The target is an ArsR family transcriptional regulator from Agrobacterium.

Target sequence: MVVVENNLKLQVEASARLLSIMSNSSRIHVLRLLTQREWDVNSLAQHVNLSQSALSQHLKKMRDAKLVEWRQQAQTRYYHCQSNAVLKILDAIADLPYVHHHGVSGADVSHRNTFPL

Starting minibinder: SRIEELLRRLERALEEGASSDEMDFLFDEAFDELEAMAGELSDEEMVDYLERGARIFIAYRRKYNNQ

Predicted structure:
Amino acid sequence: MVVVENNLKLQVEASARLLSIMSNSSRIHVLRLLTQREWDVNSLAQHVNLSQSALSQHLKKMRDAKLVEWRQQAQTRYYHCQSNAVLKILDAIADLPYVHHHGVSGADVSHRNTFPL
Amino acid sequence: SRIEELLRRLERALEEGASSDEMDFLFDEAFDELEAMAGELSDEEMVDYLERGARIFIAYRRKYNNQ
């Protein structure tokens, strides 16, 4: 049974790390973009209105947590994100905005998504 | 404790409609503190604080995503 408790502790620590990284507005915006396609650092920094040094610090934090990876082509690094955990959180966040009500049949629509944690 | 106070500040700030800059600051403080205290917390305390932080984060993103 020791193995089971060790796995739970590791899962809690990994979940805390993931939420710590995603709780920042700039990092969650960057992760959303990186799940959609690759970006080089210069283009991404311009798109999200960060200095290149600030974006590089965010990318290092996400890379150290293994949420993003990069490949090199010539002298340019291109970053991307294929983390299923990130995708699930982004999907859960995005799921609600369209039902506002109107949603036309909105009076009857039960889009009660809760984040599983 | 410091993390308990930070989580309460986050909850109040969300209820009061704080700016995204203020919310980003409070989340950075709260999760940095949780990470710093992780070695000193019991497993139950870690899970409790993580779940509370996650609920506040999800509510924050839902509220600001909806406008």

Every structure and binding outcome here is a computed prediction, and none comes from an assay.

Binder Asn65, in helix 3, has no known contacts, because the starting design has no reliably modelled position on the target. Would N65F be worth keeping? Prediction: No, binding declines. The variant's placement is also uncertain, so contacts cannot explain why. The starting design remains the parent sequence, which changes only when a swap improves on it.

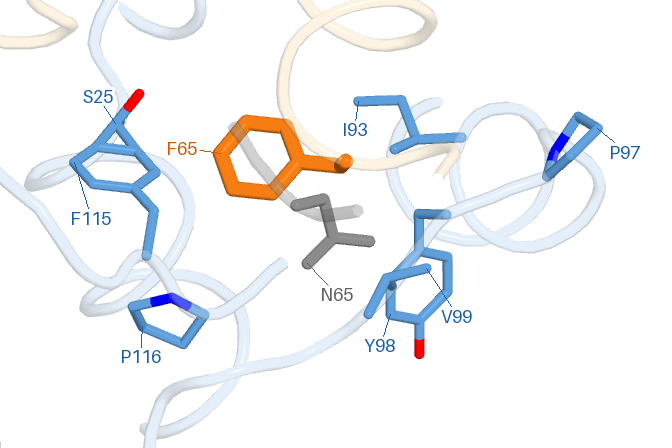
N65F near target Ser25, Ile93 and Phe115, with the old side chain gray, the new one orange and target residues blue. In every panel, a dashed line is a polar contact in that particular model; only those that persist from model to model count as bonds in the text.

Binder Ile58, also in helix 3, likewise has no established partner. Does I58W compromise binding relative to the parent sequence? Prediction: Yes, it does. The complex stays unresolved, though tryptophan's bulk may be hard to accommodate.

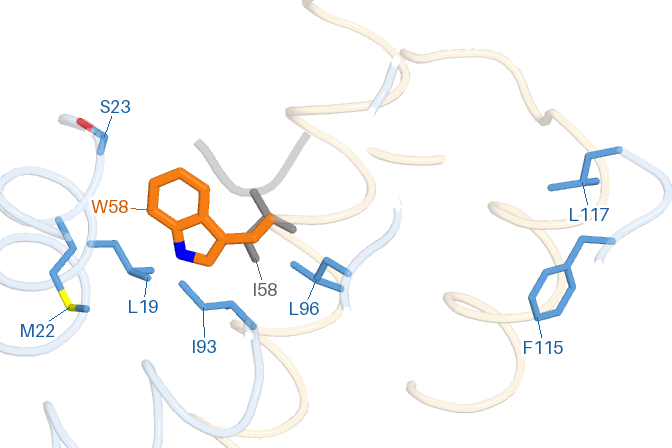
I58W with target Leu19, Met22, Ile93 and Phe115.

Is D43S, which removes a charge of unknown role from the binder's helix 3, expected to strengthen or weaken binding? Prediction: Neither, binding stays about the same. Serine brings no dependable placement, and the charge seems to matter little here.

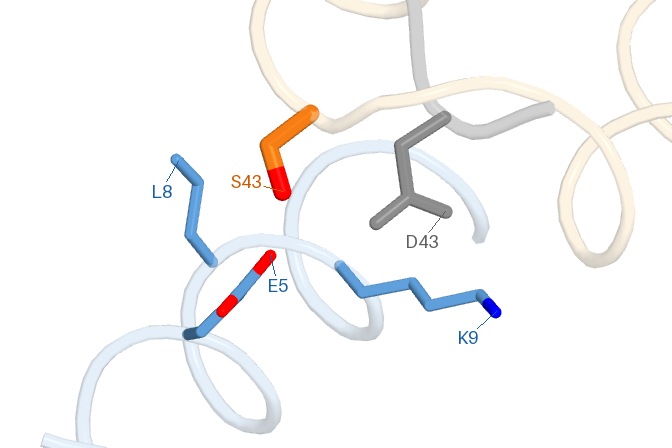
D43S with target Glu5, Leu8 and Lys9.

What is the effect of I58M, which trades the binder's unplaced isoleucine for a flexible, unbranched side chain? Prediction: Unfavourable, binding suffers. No trustworthy contacts emerge, but hydrophobic character alone appears insufficient.

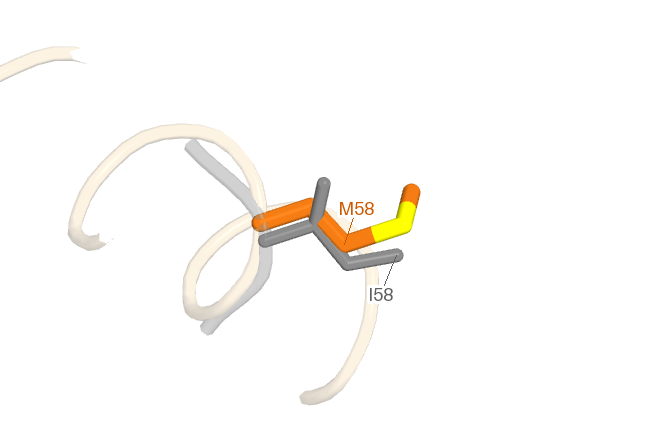
I58M, with the old binder overlaid on the new pose and no target residue near enough to draw.

Binder Ala54 sits in helix 3, its partners undetermined. Is A54M likely to strengthen binding? Prediction: No, it is probably neutral. The longer side chain seems tolerated, without settling the binder on the target.

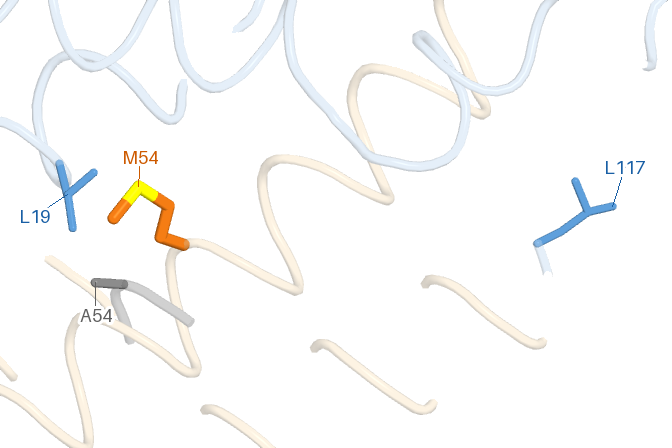
A54M with target Leu19 and Leu117.

Binder Phe31, in helix 2, has no assignable contacts. If F31P were adopted, would it be worth keeping? Prediction: No, binding declines. The binding arrangement is still unclear. Proline lacks the backbone NH needed for helical hydrogen bonding, so it may disturb the fold.

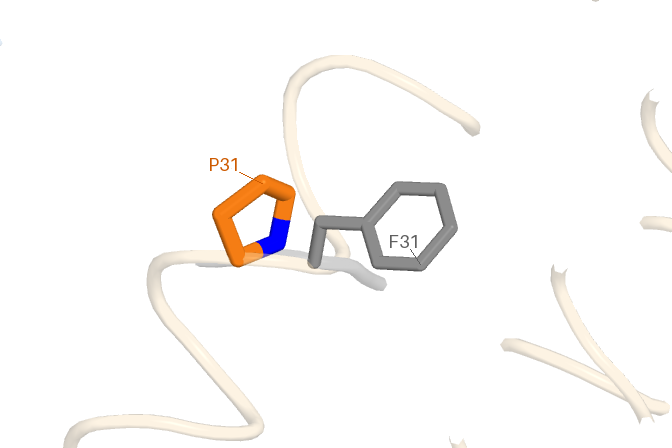
F31P, with the old binder overlaid on the new pose and no target residue near enough to draw.

What binder Asp24 touches from helix 2 is also unknown. Does D24L compromise binding? Prediction: Yes, binding is poorer than for the parent sequence. Leucine gives up the ability to form side-chain hydrogen bonds, a possible cost that this uncertain model cannot confirm.

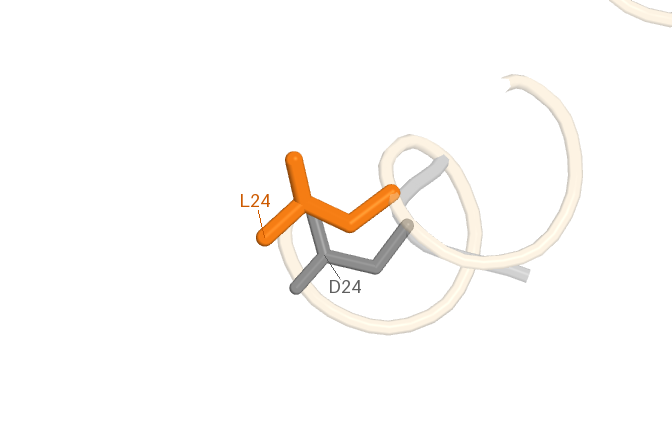
D24L, with the old binder overlaid on the new pose and no target residue near enough to draw.

Is D24Y, an aromatic replacement for the same unplaced aspartate, expected to strengthen or weaken binding? Prediction: It weakens it. No reliable interface appears. Tyrosine can hydrogen bond, so a large hydrophobic group may be the difficulty it shares with leucine.

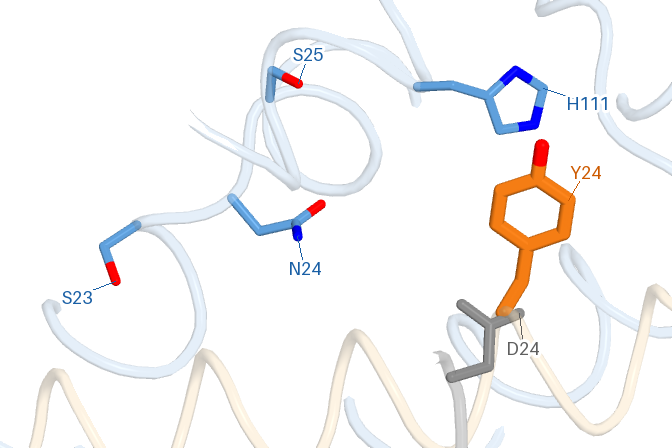
D24Y with target Ser23, Asn24, Ser25 and His111.

How does I58V, which trims one carbon from the binder's unplaced Ile58, affect binding? Prediction: Neutral, binding is essentially unaltered. Contacts remain undefined, but valine keeps isoleucine's branch next to the backbone, which may be why it is tolerated.

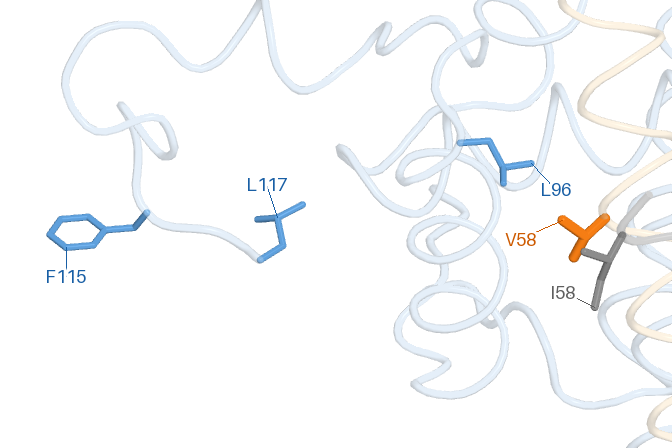
I58V with target Leu96, Phe115 and Leu117.

Is A54P, at the binder alanine with no established partner, likely to strengthen binding? Prediction: No, it probably weakens it. There is no credible interface to inspect. Since methionine is tolerated here, a kink in helix 3 is a likelier cause than size.

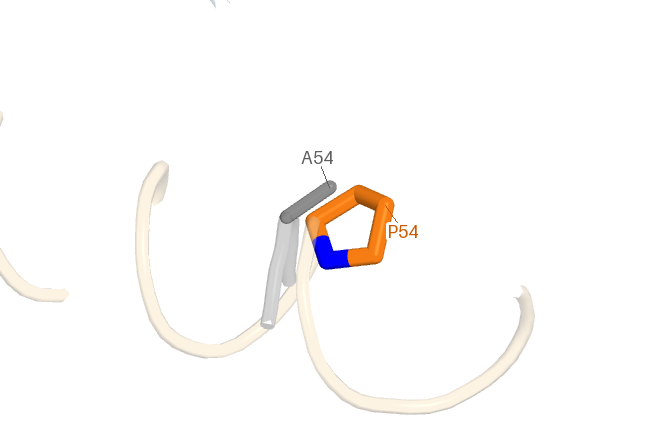
A54P, with the old binder overlaid on the new pose and no target residue near enough to draw.

Would D24F, putting a nonpolar ring in place of the binder's unplaced Asp24, be worth keeping? Prediction: No, binding declines. Placement stays doubtful, but the result agrees with leucine and tyrosine in suggesting that hydrophobic bulk is unhelpful here.

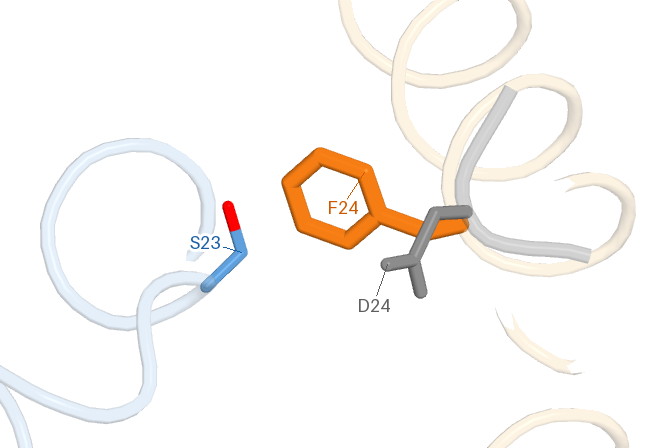
D24F with target Ser23, the old binder overlaid on the new pose.

Binder Val47, in helix 3, has no defined contacts. Does V47A compromise binding? Prediction: Yes, it does. Alanine offers less nonpolar surface, though the unresolved complex cannot show whether that is the reason.

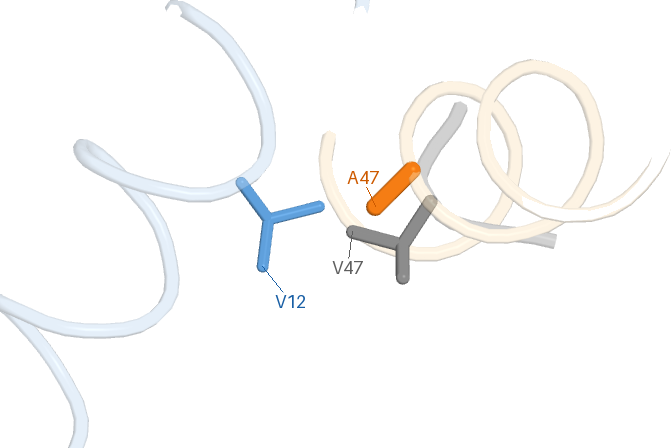
V47A with target Val12, the old binder overlaid on the new pose.

Is I58L, replacing the binder's unplaced isoleucine with its isomer, expected to strengthen or weaken binding? Prediction: It weakens it. Contacts again give no guidance. Of the replacements tried here, only valine matches the parent sequence, hinting that branching beside the backbone matters.

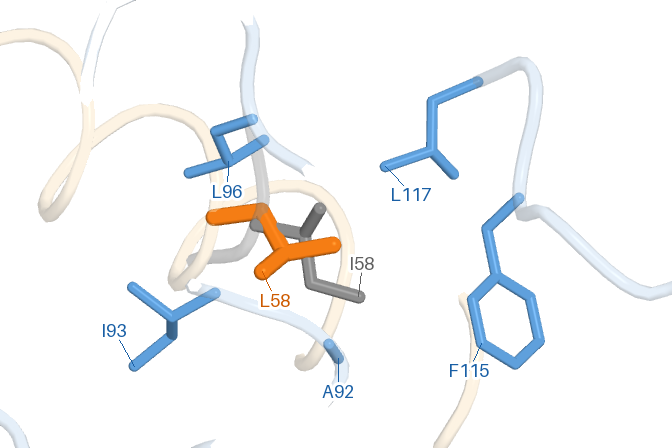
I58L with target Ala92, Ile93, Leu96 and Phe115.

Binder Arg61, in helix 3, has no known partner. What is the effect of R61F? Prediction: Favourable, binding improves greatly, and the binder now takes a well-defined position. Phe61 lies against target Ser23 and Asn24 in a loop, and Ser25, Ile28 and Ile93 in helices. A rigid, uncharged ring probably suits this patch of small polar residues and isoleucines better than a flexible, charged arginine, giving the binder an anchor. R61F enters the parent sequence.

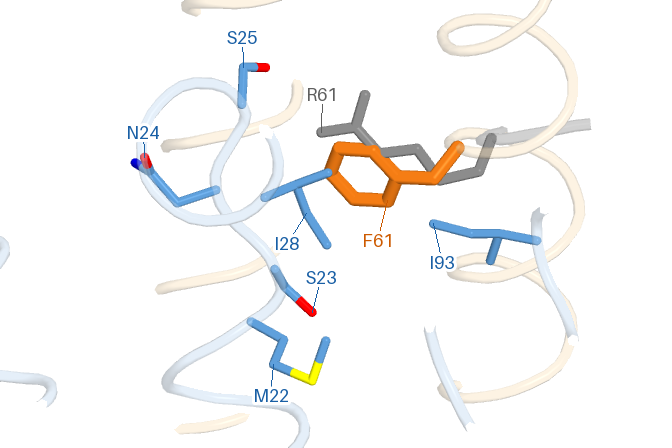
R61F with target Met22, Ser23, Asn24, Ser25, Ile28 and Ile93.

In this parent sequence, binder Asp24 rests against target Asn24 and Ser25 and hydrogen bonds to both, including the Ser25 backbone. Is D24Q likely to strengthen binding? Prediction: Yes, by a large margin. Gln24 keeps a hydrogen bond to Asn24 but gives up Ser25.

Elsewhere, binder Phe31, Leu34 and Glu35 gain contact with target Ala16, Val12 and Glu13, respectively. Binder Asp28 loses its salt bridge to target Arg27, while binder Phe31 leaves Ser23 and Phe57 leaves Ile28. The longer, neutral glutamine may let helix 2 settle along the target's helix while keeping a polar link to the loop. The hydrophobic swaps at this position were tried without Phe61, so they are an imperfect comparison. D24Q is carried forward.

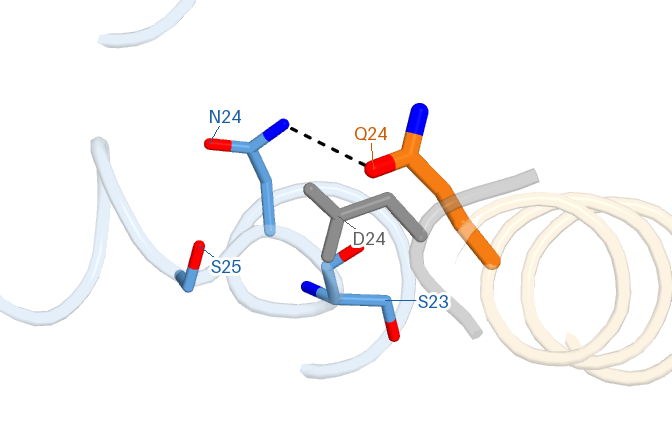
D24Q with target Ser23, Asn24 and Ser25.

With R61F/D24Q in place, binder Asn65 hydrogen bonds to target Arg32 and touches Ile93. Would N65F be worth keeping in this setting? Prediction: Yes, binding improves. Phe65 trades those contacts for packing against target Ser25, Ile28 and Arg32, and binder Phe61 gains contact with Ser25.

The two rings sit about one helical turn apart and probably cover the patch together. The same swap lowers predicted binding in the starting design, so its value seems to depend on the binder already being seated. N65F is kept.

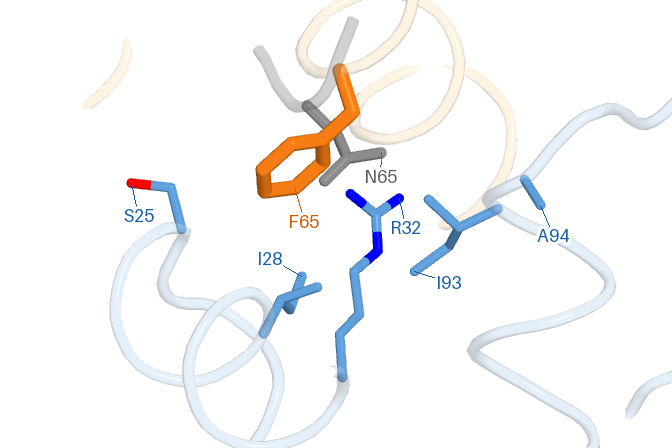
N65F with target Ser25, Ile28, Arg32, Ile93 and Ala94.

The best design overall is D24Q/R61F/N65F, with a confidently modelled interface and far better predicted binding than the start.

Final sequence: SRIEELLRRLERALEEGASSDEMQFLFDEAFDELEAMAGELSDEEMVDYLERGARIFIAYFRKYFNQ

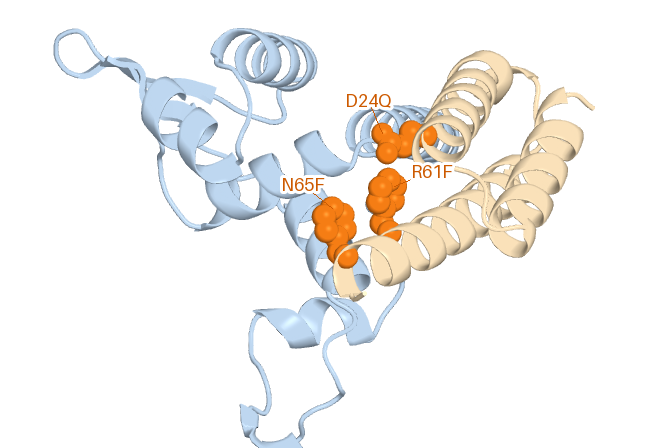
The final complex, with the target pale blue, the binder pale orange and the changed side chains as orange spheres.

What does this target want from a binder? The predictions favour an aromatic ring at binder position 61, against target Ser23 to Ser25, Ile28 and Ile93. Once the binder is seated, they favour another at 65, reaching Arg32. At binder position 24 they favour glutamine, a neutral hydrogen-bonding partner for target Asn24.

The rest of the modelled interface is largely nonpolar. Binder Phe31, Leu34, Met46, Val47 and Leu50 line the target helix from Leu8 to Ser20, while Phe57 meets Leu19, Met22, Ile89 and Ile93, and Ile58 meets Ala92. Hydrogen bonds join binder Asp32 to target Ser20, Tyr64 to Ser25, and Arg62 to the Ala92 backbone. Most of these binder positions were never varied, so their individual importance is untested.

With less certainty, since these swaps were made before the binder had a defined position, the predictions favour keeping isoleucine or valine at 58. They also argue against proline at 31 or 54, large hydrophobic side chains at 24, and shrinking Val47 to alanine.